Interviewer: A phenylalanine sits among isoleucines and positively charged side chains on a mostly helical site in Coiled-coil-helix-coiled-coil-helix domain-containing protein 7. That protein is our target, and the binder is a nanobody, numbered sequentially along its chain.

The target sequence is MSRNVQRLRDHDTNPCLAETDASRQCMDDNNYRKDMCASYFLKYKNCRKFWHAIMIQRRRDDVKPNMPTADERENILKSIGGTPY

The starting nanobody is QVQLQESGGGLVQAGGSLRLSCAASGSDISNNPVGWYRQAPGKQREFVAISRDGLILYAGSVKGRFTISRDNAKNTVYLQMNSLEPEDTAVYYCNVFKKGVFYWGQGTQVTVSA

How should we read the results?

Designer: Every structure and binding effect here is a computational prediction, not a measurement. Each variant is compared with the template, meaning the best design so far.

Interviewer: What does F97Y do in the binder's CDR3?

Designer: Predicted affinity increases, and this variant becomes the template. Tyrosine keeps phenylalanine's contacts with target I54, Q57 and R58 and adds a hydrogen bond to R58, while binder F102 reaches target I76. Either addition may contribute.

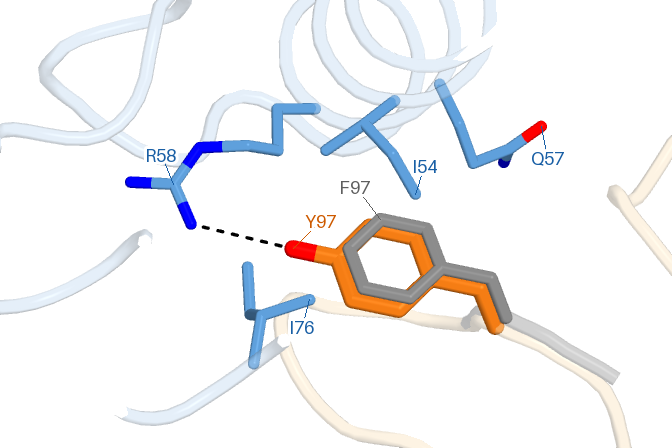
F97Y near target I54, Q57, R58 and I76, with the old side chain gray, the new one orange and target residues blue. These views use one predicted model apiece and draw its polar contacts as dashes; only those that persist from model to model count as bonds in the text.

Interviewer: And P33S, in CDR1?

Designer: It is expected to reduce affinity, so proline stays. Proline rests against target Q57, whereas serine makes a backbone hydrogen bond to it. Binder R52 also meets Q57, but these gains apparently cannot replace proline's nonpolar surface.

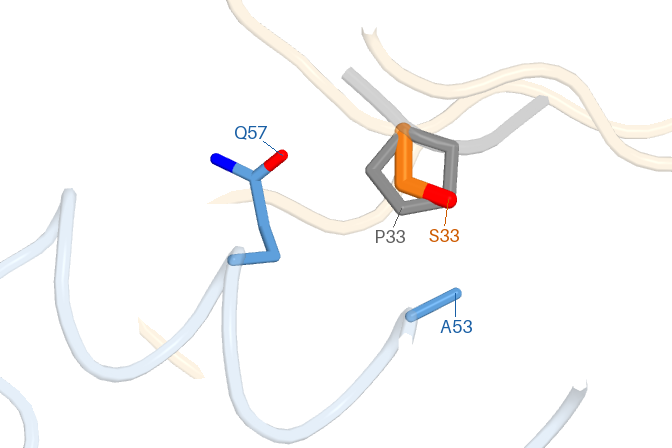
P33S beside target A53 and Q57.

Interviewer: What about L55S in CDR2?

Designer: This is predicted to stabilize the complex and is carried forward. Leucine lies against target K49, which serine only grazes. Binder R52 now meets K49, leaving target I56 and the like charge of R60. Binder P33 gains target A53, though binder I50 loses target F50. A smaller residue may let the loop settle more favorably.

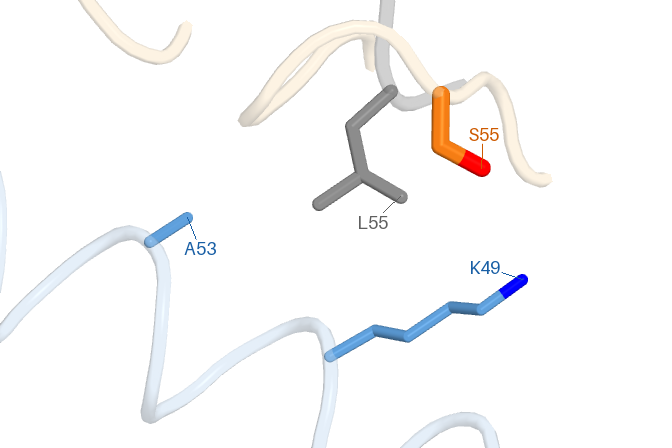
L55S near target K49 and A53.

Interviewer: How does P33S fare on this new template?

Designer: The predicted effect is again negative, and the substitution is dropped. Serine trades proline's contacts with target A53 and Q57 for the backbone hydrogen bond to Q57. Binder I50 regains target F50, seemingly without making up the loss.

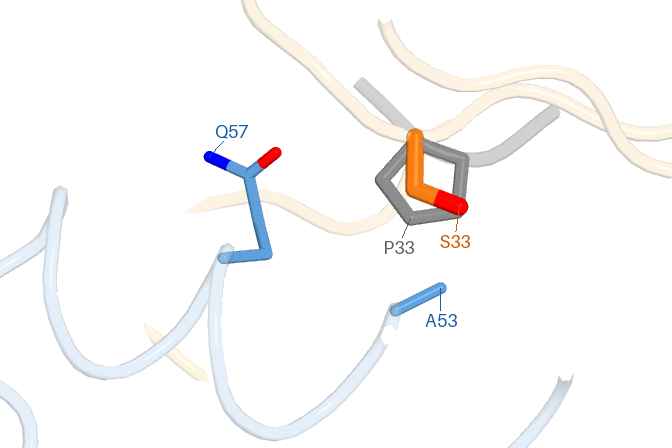
P33S on the serine-55 template, with target A53 and Q57.

Interviewer: And P33L?

Designer: Predicted affinity is essentially unchanged, so the template stands. Leucine gives up target A53, touches I54 and forms the backbone hydrogen bond to Q57. Since serine makes that bond too, I infer that nonpolar contact matters more here than proline's ring itself.

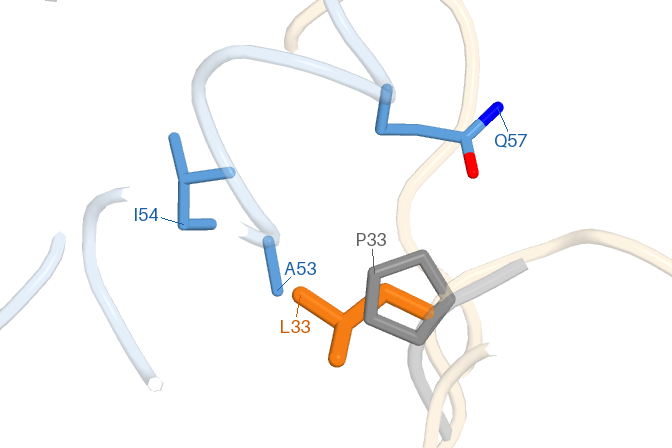
P33L among target A53, I54 and Q57.

Interviewer: Back in CDR3, what happens with G100F?

Designer: Predicted affinity decreases sharply, and glycine stays. Glycine just skims target R58 and V63. Phenylalanine presses against V63, but binder Y97 loses its hydrogen bond to R58, and binder K99 loses its packing against target D61. The ring probably disturbs the surrounding loop.

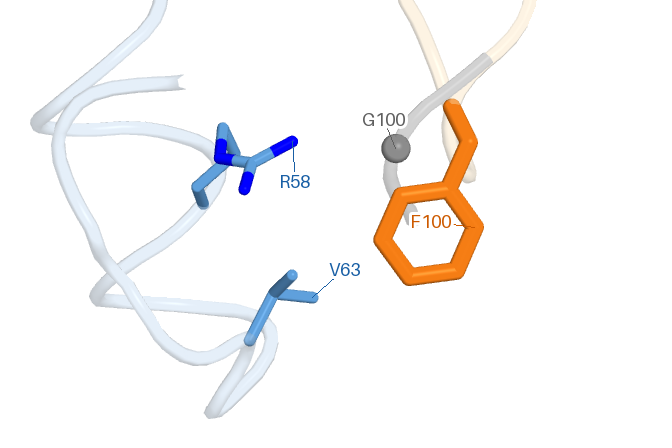
G100F near target R58 and V63.

Interviewer: What does F102P do in the same loop?

Designer: It is predicted to destabilize the complex severely and is set aside. Phenylalanine covers target I76 and I80, a natural hydrophobic match. The proline variant cannot be placed reliably, so lost aromatic surface and a constrained backbone are only possible explanations.

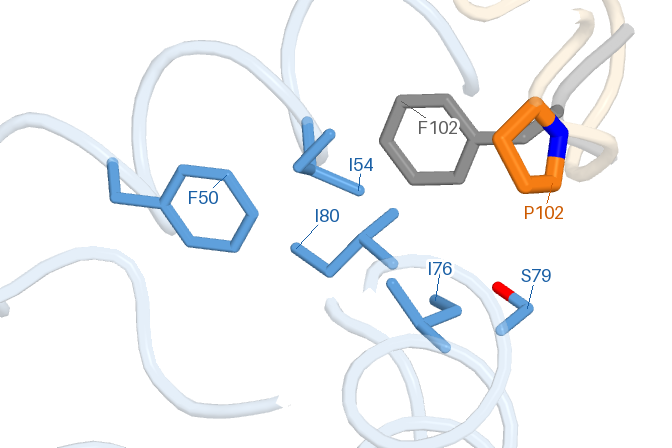
F102P with target F50, I54, I76, S79 and I80.

Interviewer: How about S55R in CDR2?

Designer: The predicted effect is strongly negative, so serine remains. Arginine, like serine, hardly reaches target K49, while binder R52 leaves K49 and again approaches target R60. Extra positive charge plausibly suits this basic surface poorly. Together with the leucine result, that suggests a small, neutral residue fits best.

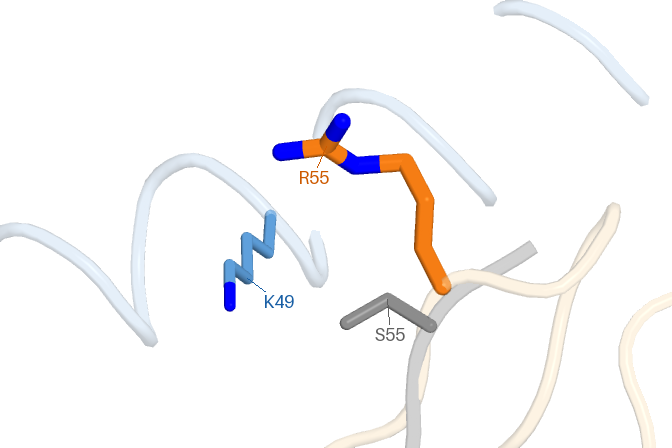
S55R beside target K49.

Interviewer: And G100Q in CDR3?

Designer: It is expected to reduce affinity greatly and is not kept. Glutamine goes beyond glycine's light contacts, hydrogen-bonding to target D61 and leaning on V63, but binder Y97 loses its contact with target R58, hydrogen bond included. Aromatic and polar replacements both disturb Y97, suggesting this position needs glycine's small size or backbone freedom.

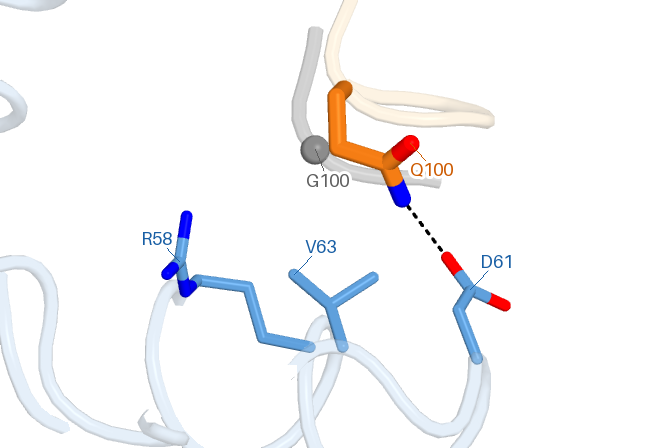
G100Q among target R58, D61 and V63.

Interviewer: What comes of I50L in CDR2?

Designer: Predicted affinity decreases, and isoleucine is retained. The side chain's contact moves from target P84 to F50, and binder R52 loses target K49. Both residues are hydrophobic and equal in size, so where the side chain branches may matter.

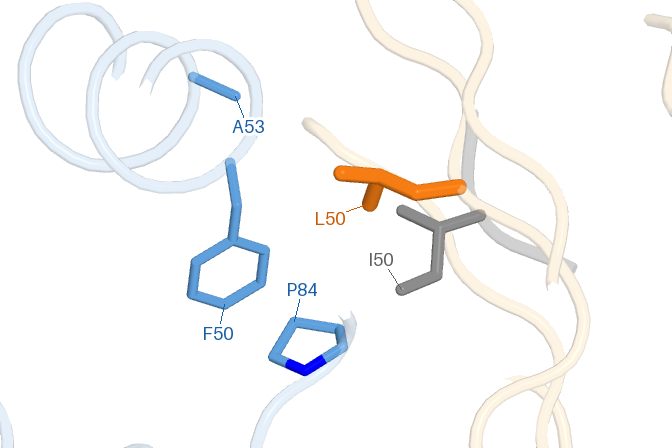
I50L near target F50, A53 and P84.

Interviewer: What about Y97L in CDR3?

Designer: A large decrease in affinity is predicted, so tyrosine stays. It spans target I54, Q57 and R58 and hydrogen-bonds to R58, whereas the leucine variant has no dependable modelled arrangement. A broad, flat ring may be needed to cover this stretch of helix.

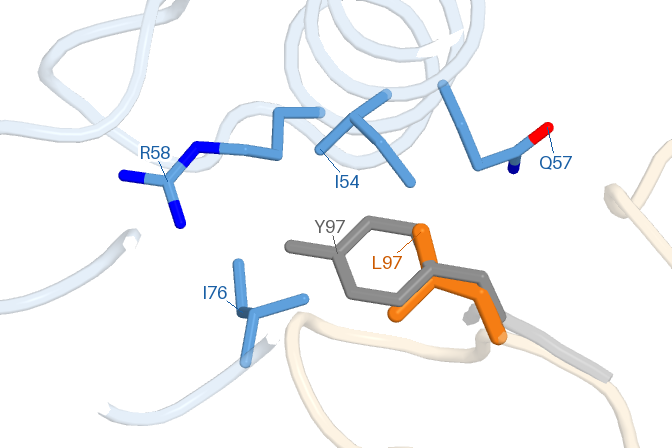
Y97L with target I54, Q57, R58 and I76.

Interviewer: And F102W?

Designer: This is predicted to destabilize the complex markedly, and the template is unchanged. Phenylalanine sits on target I76 and I80, but the position of the tryptophan variant is too uncertain to assign contacts. Considering proline as well, I suspect the site needs phenylalanine's particular size and shape.

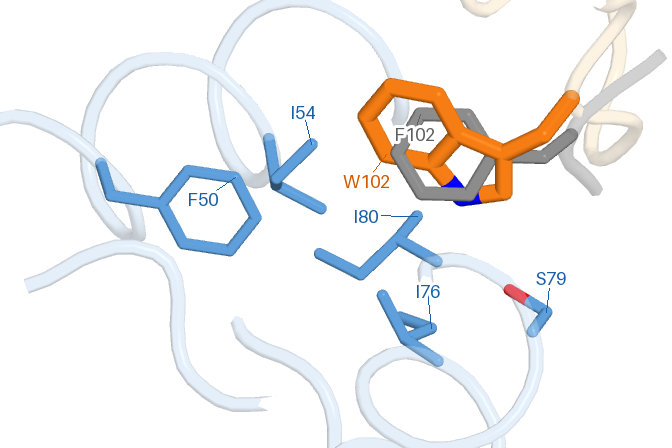
F102W with target F50, I54, I76, S79 and I80.

Interviewer: What does R52L do in CDR2?

Designer: It is expected to enhance affinity, and it enters the template. Leucine keeps arginine's contacts with target K49 and A53 and adds F50. Binder I50 shifts from target P84 to F50, which binder F102 also reaches. The likely benefit is a hydrophobic cluster around F50, with less positive charge facing a basic target.

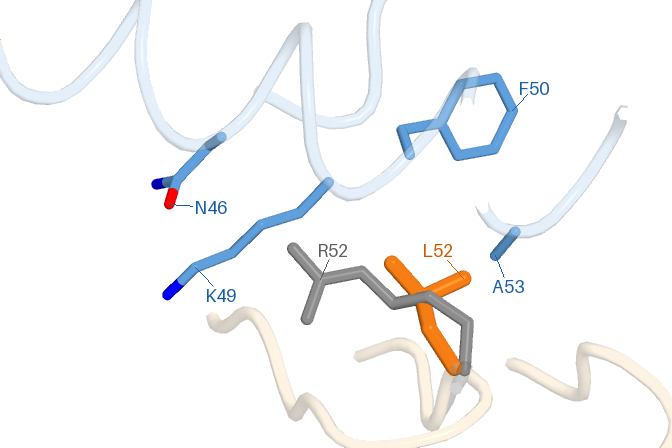
R52L near target N46, K49, F50 and A53.

Interviewer: And next door, D53I?

Designer: The predicted effect is neutral, so aspartate stays. Its salt bridge with target R60 gives way to a nonpolar contact between isoleucine and target A53. The two interactions may be worth about the same.

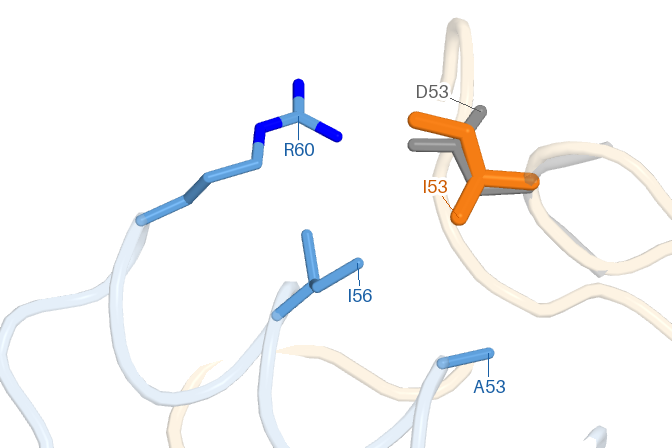
D53I among target A53, I56 and R60.

Interviewer: What happens on reverting CDR3 with Y97F?

Designer: Predicted affinity holds about steady, and the template keeps tyrosine. Both rings touch target I54, Q57, R58 and I76, though the hydrogen bond to R58 disappears and binder P33 loses target A53. The ring seems to be the main requirement, with the hydroxyl's earlier advantage depending on the surrounding design.

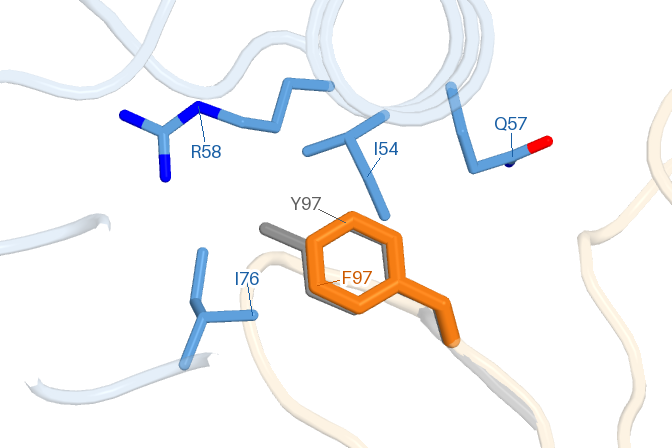
Y97F against target I54, Q57, R58 and I76.

Interviewer: How does I50V fare in CDR2?

Designer: No clear change in affinity is predicted, and isoleucine remains. Valine loses target F50 and only brushes P84, while binder F102 loses target F50 and I76. The contacts don't explain this tolerance. Valine does branch close to the backbone, like isoleucine and unlike leucine, which may be relevant.

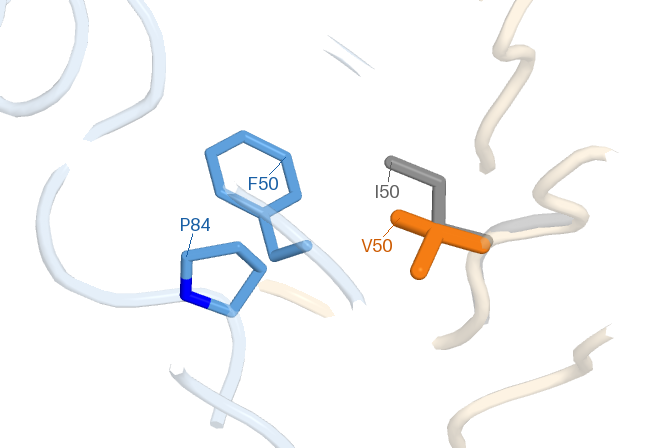
I50V near target F50 and P84.

Interviewer: What about L57G, further along CDR2?

Designer: The predicted effect is negative, so leucine is kept. It nestles against target N46, while glycine makes no lasting contact with the target. Removing the side chain probably costs that packing and may loosen the backbone.

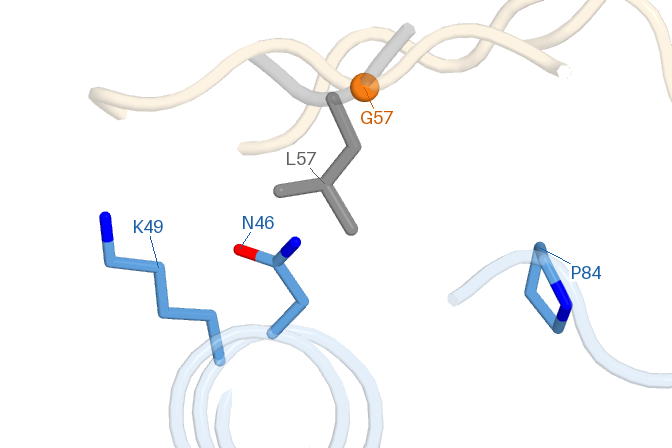
L57G with target N46, K49 and P84.

Interviewer: And K98R in CDR3?

Designer: Predicted affinity stays much the same, and so does the template. Lysine and arginine each make only glancing contact with target D61. The charge is preserved at a peripheral position, which probably explains the indifference.

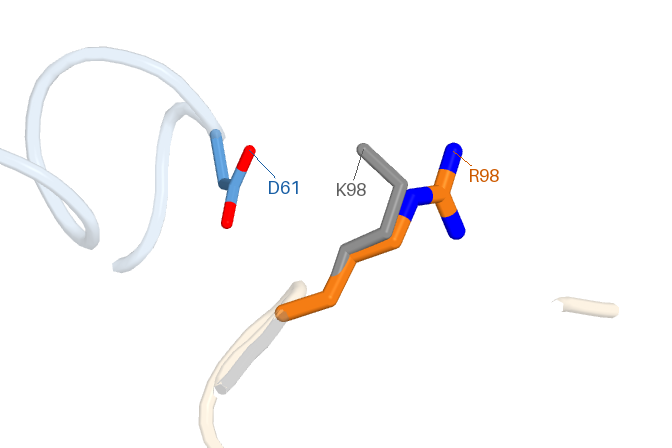
K98R beside target D61.

Interviewer: What does N32S do in CDR1?

Designer: It is expected to leave affinity about level and is not adopted. Asparagine rests on target Q57, whereas serine hydrogen-bonds to it, and binder F102 gains target I54. Either small polar residue appears to suit this glutamine.

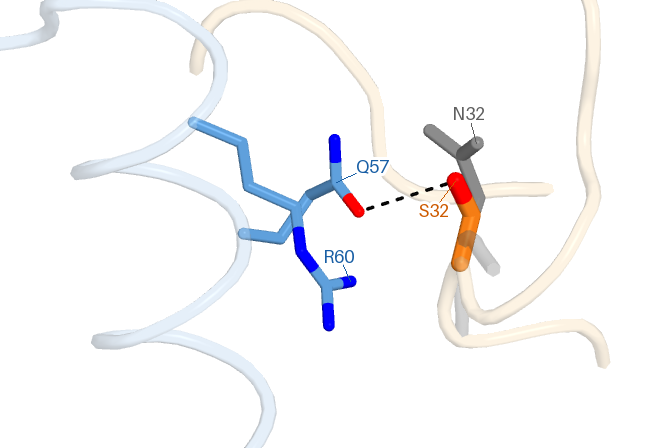
N32S near target Q57 and R60.

Interviewer: Which design comes out best overall?

Designer: The one combining F97Y, L55S and R52L. Its predicted affinity is far higher than the starting nanobody's, and its interface is modelled with confidence.

Its sequence is QVQLQESGGGLVQAGGSLRLSCAASGSDISNNPVGWYRQAPGKQREFVAISLDGSILYAGSVKGRFTISRDNAKNTVYLQMNSLEPEDTAVYYCNVYKKGVFYWGQGTQVTVSA

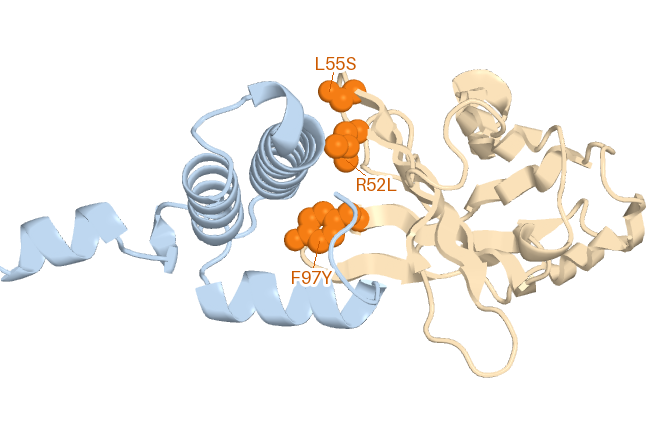
The whole final complex, with the target pale blue, the binder pale orange and the side chains that differ from the start as orange spheres.

Interviewer: So what does this target want from a binder?

Designer: The predictions favor a hydrophobic center around target F50, formed by binder L52, I50 and F102. Valine is tolerated at position 50, and F102 also covers target I76 and I80. Position 97 needs an aromatic ring across target I54, Q57 and R58, with tyrosine at least as good as phenylalanine. Framework residues Y37 and W104 meet target I80, and F47 meets target P84, although no variant tests them.

Around that center, the predictions favor proline or leucine at binder position 33, a small neutral residue at 55, leucine at 57 and glycine at 100. Positions 32, 53 and 98 look more forgiving. Binder N31 and K99 supply backbone hydrogen bonds to target R60 and D61, respectively, and are also untested.

The modelled results argue against arginine at binder positions 52 and 55, near target K49, and against bulk at 100. They also disfavor serine at 33, leucine at 50 or 97, glycine at 57, and proline or tryptophan at 102. A new hydrogen bond is not expected to help when it costs the packing around it.